User: The target is putative toxin MJ0142 from Methanocaldococcus jannaschii.

Target sequence: MRLKIMELRYKRELEKLIEKAEKSLEASENLYNSEFYDFAVSRIYYSMFYCVKALLLTKEINPKKHSGVLKMFAKEFIKTNELDVELFEYINEAYNYRQTADYDATIEIKKEEAEYLLHKGHIFLNKTKKYLISKNILKGENDNTKS

Starting minibinder sequence: MSVEEAMKDLDEENIHWILFYIVREFDNATSDSPEMDPEEIRLNKKLLRAAFKLFVLIRKLRKDPGSEELKEQIRAQIREVLRVIDELAAHKAQ

Folding the sequences together gives this model.
């Protein structure tokens, strides 16, 4: 069964959130290649965060705080088995690496950690887009008319 | 199956079951509202940090699956995650 009315109501906002996720991940790759691993990890987290906001918007949920976003993601997509628990693992790791860097200046993000998270950021974005395409909310991945 | 029974053999099937169990217990311990009060936010962050430590240990075990030392660390960390969930549940009950 499809939620076609809700899908149409939020389609433009959803596309904008996915565009932000794509741009954040692109920025993270550039920062990683320039060896700014702390900044890269922050952008990876925001890419995942925008993905989750888009997913929650399909259920008309718009939490104001980051911890609320992760909680509602777990409740609405992971507990239900709509998405794999590994996606919760990935965003939790990205969130915590970002939080650790913000509150403990003695902890450096290493290349290997940033590389791992960058890889998982790509998986997260791809699985989010595939989920949204399967629900007829996004067009297929050949669509480049996002203007 | 209980979480203690699943922890006896930390293969991928039991690890997956434990992680899914943790997500269910976390959901049960928090309000249904997407908005949280400041103490619930603090406890939620504590939980996400405890879960992060668990995920790191599980990654290490996957690279060294025979390590009984890592398995004991994982068992302790699973119990810590569940203890934090109990704190959330106690706050919700207030």
């Amino acid at each position: 069964m499809r939620l076609k009315i809700m899908e149409l109501r939020y389609k433009r906002e959803l596309e904008k959130l996915i565009e932000k996720a794509e741009k954040s991940l692109e920025a993270s790759e550039n920062l990683y290649n320039s060896e700014f691993y702390d900044f890269a990890v922050s952008r990876i987290y925001y890419s995942m965060f925008y993905c989750v906001k888009a997913l929650l918007l399909t259920k008309e949920i718009n939490p104001k705080k980051h911890s609320g976003v992760l909680k509602m993601f777990a409740k609405e997509f992971i507990k239900t088995n709509e998405l794999d628990v590994e996606l919760f693992e990935y965003i939790n790791e990205a969130y915590n690496y970002r939080q650790t860097a913000d509150y403990d200046a003695t902890i450096e993000i290493k290349k290997e950690e940033a590389e791992y998270l960058l890889h998982k950021g790509h998986i997260f974005l791809n699985k989010t887009k595939k989920y949204l395409i399967s629900k007829n909310i996004l067009k297929g991945e050949n669509d480049n008319t996002k203007s | 199956m209980s979480v203690e029974e699943a922890m006896k053999d930390l293969d991928e099937e039991n690890i997956h079951w434990i992680l899914f169990y943790i997500v269910r217990e976390f959901d049960n311990a928090t309000s249904d509202s997407p908005e949280m009060d400041p103490e619930e936010i603090r406890l939620n962050k504590k939980l996400l940090r405890a879960a992060f430590k668990l995920f790191v240990l599980i990654r290490k075990l996957r690279k060294d699956p025979g390590s009984e030392e890592l398995k004991e660390q994982i068992r302790a960390q699973i119990r810590e995650v569940l203890r934090v969930i109990d704190e959330l549940a106690a706050h919700k009950a207030q």

Reply: All structures and binding effects here are computed predictions, not experimental measurements.

User: Binder loop residue S33 has no assignable contacts, since the starting design has no reliable placement on the target. Does S33D bring about stronger binding?

Reply: No, predicted binding about matches the start, which remains the running best. The placement is still uncertain.

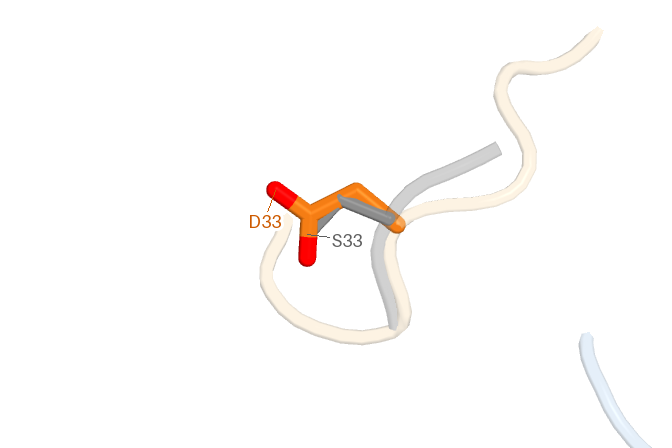
S33D, with the old side chain gray and the new one orange; target residues, blue in close-ups, are too distant to appear. In every panel, a dashed line is a polar contact in that particular model; only those that persist from model to model count as bonds in the text.

User: S33L puts a hydrophobic side chain at the same position. Is binding stronger or weaker?

Reply: Neither; it is predicted to be equally poor. Leucine does no more than aspartate to settle the binder on the target.

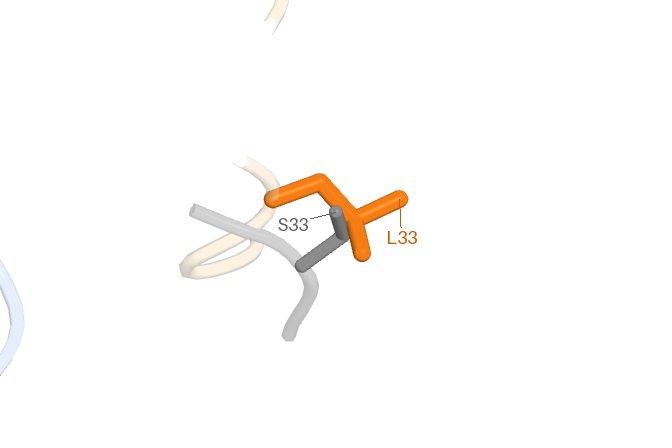
S33L, with the old binder overlaid on the new pose and no target residue near enough to draw.

User: Binder loop residue M36 also lacks a clear partner. What is your verdict on M36Y?

Reply: Neutral; predicted binding stays just as poor. The complex is too uncertain to assign the tyrosine any contacts.

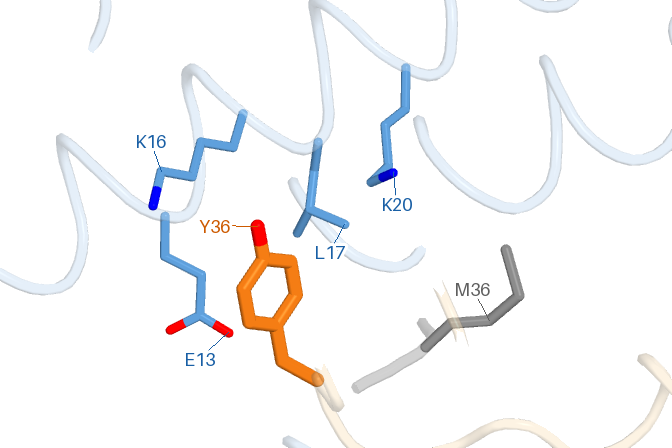
M36Y, with the old binder overlaid on the new pose and target E13, K16, L17 and K20.

User: F20, in the binder's second helix, has no dependable contacts either. What does F20N do to the interaction?

Reply: It tightens the predicted interaction greatly, and this design becomes the running best. The binder now takes a well-defined position, with N20 against target V85. Phenylalanine may be too bulky to let this helix seat, whereas the smaller asparagine fits.

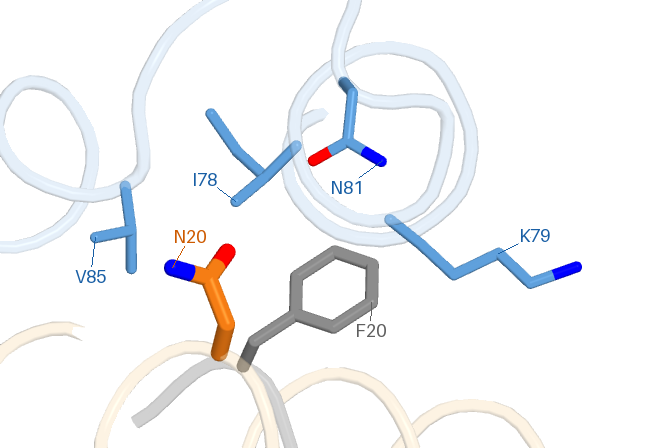
F20N with target I78, K79, N81 and V85.

User: In this complex, binder M36 rests against target S67 and K71. Is M36Q an upgrade over the running best?

Reply: No, it is a predicted downgrade, so M36 stays. Q36 makes no consistent contact, binder D27 loses its salt bridge and backbone hydrogen bond to target K75, and the second helix repacks. A polar amide probably replaces methionine poorly against the hydrocarbon stem of K71.

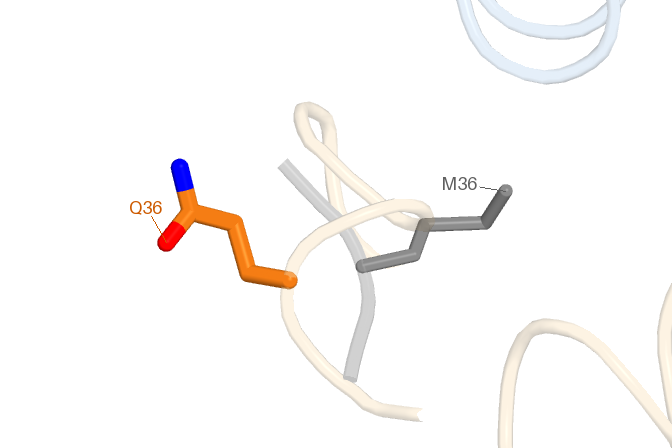
M36Q, with the old binder overlaid on the new pose and no target residue within drawing range.

User: L48, in the binder's third helix, touches target L70, F88 and Y95, and its backbone hydrogen-bonds to N92 and N96. I only have budget for improved binding. Does L48F qualify?

Reply: It doesn't; predicted binding goes down slightly. F48 keeps the hydrogen bonds and its contacts with target L70 and F88, but trades Y95 for S67 and K71. The rigid ring may fit this hydrophobic patch a little less well than leucine.

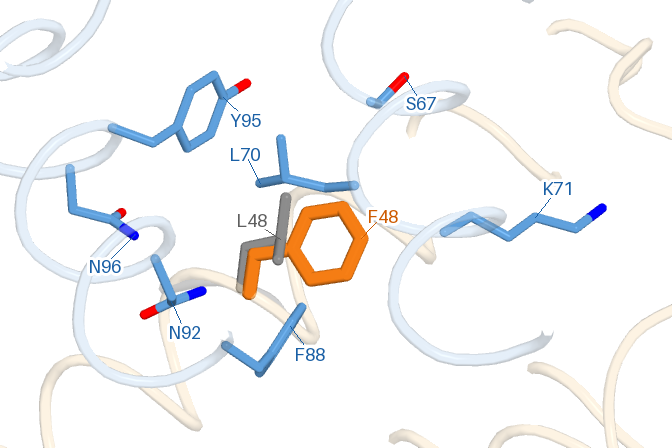
L48F with target S67, L70, K71, F88, N92, Y95 and N96.

User: Binder loop residue T30 hydrogen-bonds to target K75 through both backbone and side chain. Does T30E bind more strongly than the running best?

Reply: No, predicted binding weakens sharply, and the binder no longer has a reliable placement. Although glutamate could pair with lysine, the short, branched threonine may be needed to shape the loop around K75.

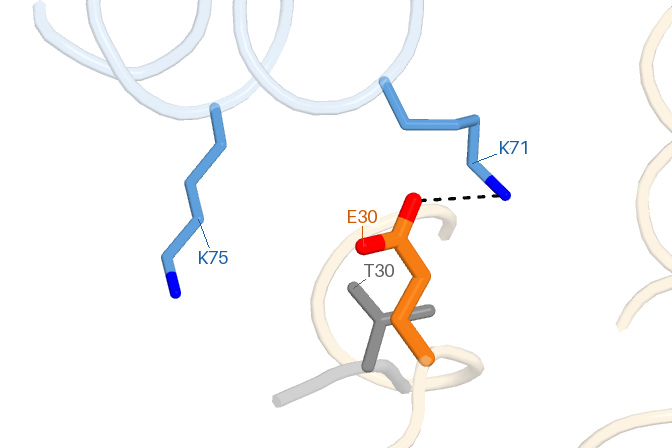
T30E with target K71 and K75.

User: N44, in the binder's third helix, hydrogen-bonds to the backbone of target S67. Stronger or weaker with N44V?

Reply: Slightly stronger in the prediction, so N44V joins F20N in the running best. V44 only grazes target S67 and K71. Binder T30, P34 and E35 gain contacts with target K71, I61 and K64, respectively, while binder F52 loses a backbone hydrogen bond to N92. The small gain may come from the loop settling closer.

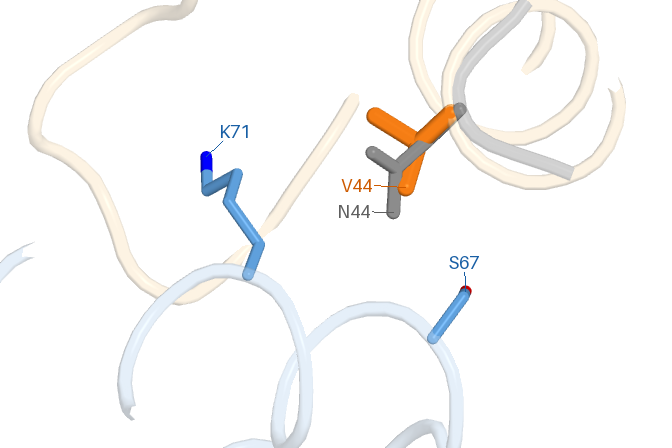
N44V with target S67 and K71.

User: D27, in the binder's second helix, lies against target K75 and K79 and forms salt bridges with both. What verdict would you give D27S?

Reply: Favourable; predicted binding goes up, and D27S is carried forward. Serine gives up the salt bridges but still touches both lysines and keeps a backbone hydrogen bond to K75. Binder V23 shifts from target K79 to A74, V85 and F88, suggesting that better hydrophobic packing outweighs the lost charge pairs.

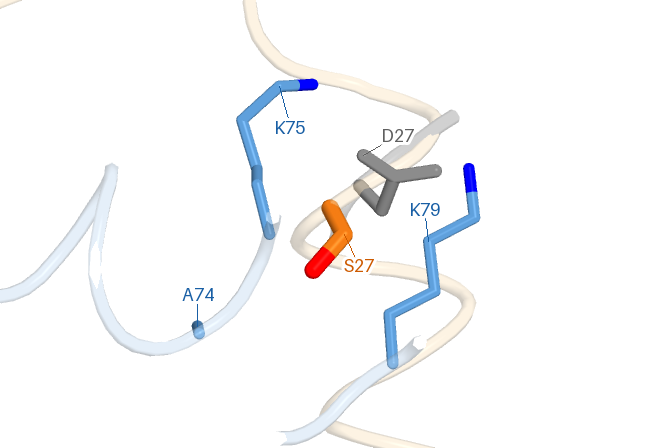
D27S with target A74, K75 and K79.

User: Next door, binder N28 hydrogen-bonds to target K79. What does N28S do to the interaction?

Reply: Nothing notable; the modelled interaction holds, and the running best is unchanged. S28 only brushes K79, and binder F26 loses contact with target F88. The hydrogen bond probably adds little, perhaps because water can replace it.

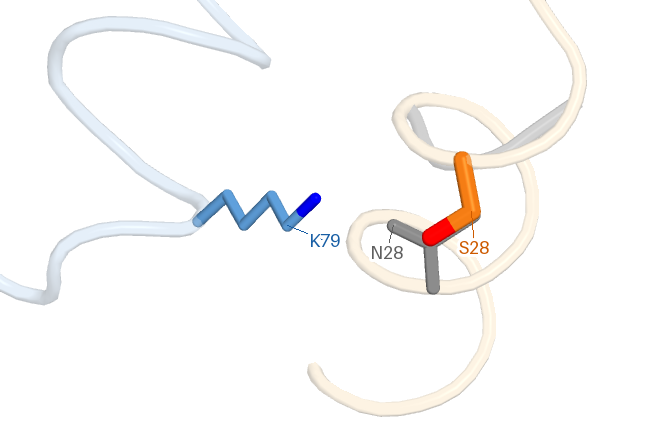
N28S with target K79.

User: R49, in the binder's third helix, just reaches target N96 and T100. Is R49F an upgrade?

Reply: No, it is predicted to be a sideways move. F49 only skims N96, so this position seems peripheral. New hydrogen bonds from binder S31 and E35 to target K75 and K64 bring no net benefit.

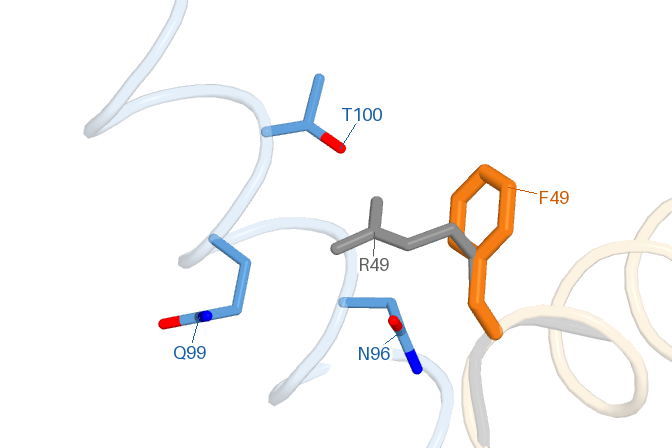
R49F with target N96, Q99 and T100.

User: On the same helix, binder F52 sits against target E93, N96 and Y97. Does F52H earn a place in my budget?

Reply: It doesn't; predicted binding is flat. H52 keeps N96 and Y97 but loses E93, with other contacts shifting elsewhere. A smaller, more polar ring apparently serves about as well on this fairly polar surface.

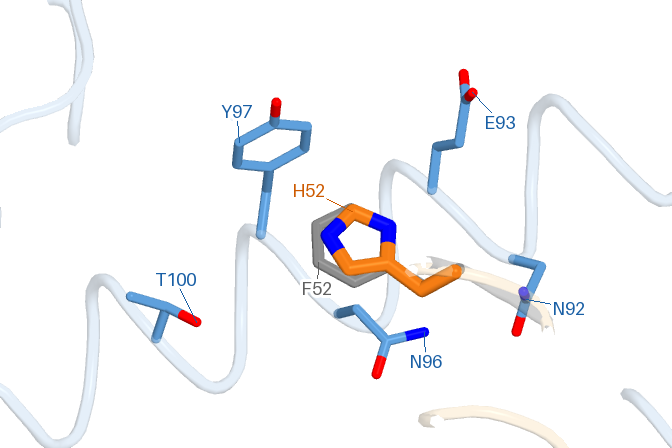
F52H with target N92, E93, N96, Y97 and T100.

User: Binder loop residue E35 makes only glancing contact with target K64. Does E35Y strengthen binding?

Reply: No, predicted binding matches the running best. Y35 lies more fully against K64, but binder V23, I41 and L48 lose contact with target A74, K65 and Y95, respectively. The gain and losses may cancel.

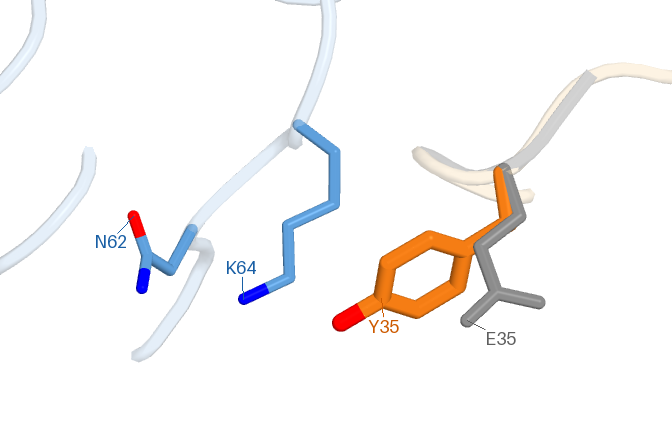
E35Y with target N62 and K64.

User: Binder M36 still touches target S67 and K71. Is binding stronger or weaker with M36V?

Reply: Neither; it is computed to be about equal. V36 keeps K71 but loses S67, and some other contacts lapse, including the hydrogen bond from binder H16 to target E86. A short hydrophobic side chain against K71 may be enough.

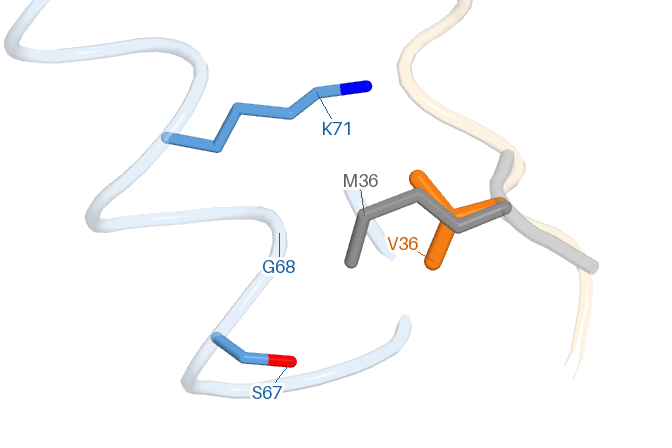
M36V with target S67, G68 and K71.

User: And your verdict on replacing that same methionine through M36L?

Reply: Neutral; predicted binding is flat. L36 meets target S67, G68 and K71, while the binder's third helix loses contacts with K65 and S67. Hydrophobic character seems to matter more than exact shape here, though the glutamine comparison comes from an earlier running best.

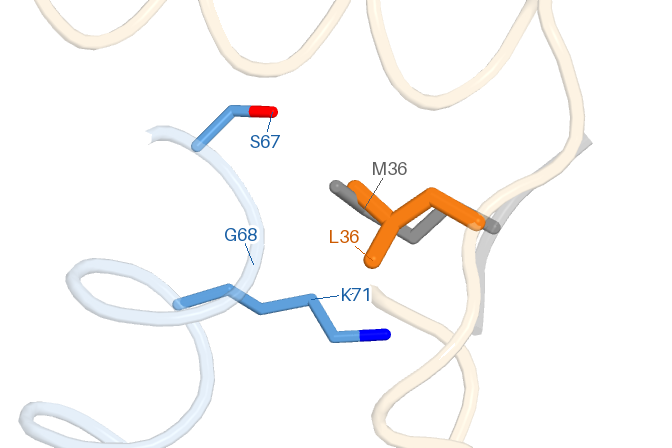
M36L with target S67, G68 and K71.

User: V23, in the binder's second helix, nestles among target A74, I78, V85 and F88. What does V23L do?

Reply: Nothing notable; the predicted interaction holds. L23 keeps all but A74. Binder L19 and F26 lose target V85 and F88, while binder R49 and F52 gain contacts around target Y103. The larger side chain may shift the binder without improving its overall fit.

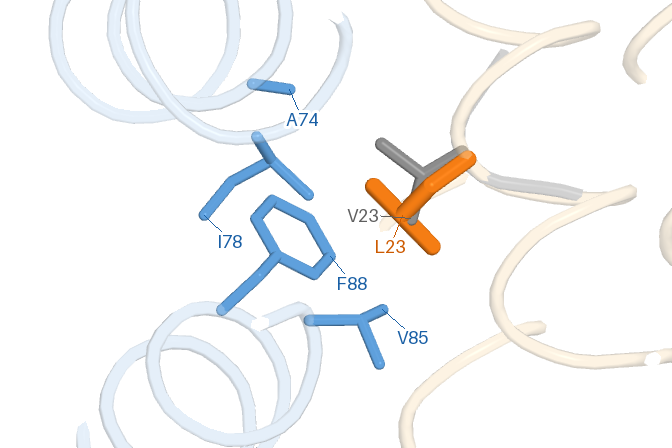
V23L with target A74, I78, V85 and F88.

User: Which design ranks best overall?

Reply: F20N/D27S/N44V, which has a confidently modelled interface and is predicted to bind far better than the start.

Its sequence: MSVEEAMKDLDEENIHWILNYIVREFSNATSDSPEMDPEEIRLVKKLLRAAFKLFVLIRKLRKDPGSEELKEQIRAQIREVLRVIDELAAHKAQ

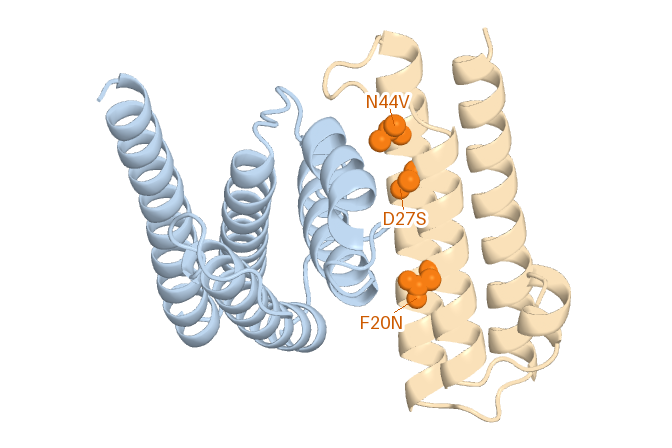
The whole final complex, with the target pale blue, the binder pale orange and the F20N/D27S/N44V side chains as orange spheres.

User: What does this target want from a binder?

Reply: The predictions favor hydrophobic side chains over target L70, A74, I78, V85, F88 and Y95, supplied by binder L19, V23, F26, L48 and F55. Beside that core they favor compact residues: asparagine at binder position 20 matters most, serine at 27 plainly helps, and valine at 44 adds a little. Position 23 accepts valine or leucine, and 52 phenylalanine or histidine.

Around target K71 and K75, the favored binder has T30 in a hydrogen-bonding loop and methionine, leucine or valine at 36. Binder E40 and D32 form salt bridges with those lysines, while binder R59, R62 and K63 pair with target E93, E89 and E112, though no substitution tests these pairs.

The predictions argue against phenylalanine at binder position 20, glutamate at 30, glutamine at 36 and, more mildly, phenylalanine at 48. A nearby target lysine is not reason enough for an acidic residue: at both 27 and 30, a small, neutral, hydroxyl-bearing side chain is predicted to do better.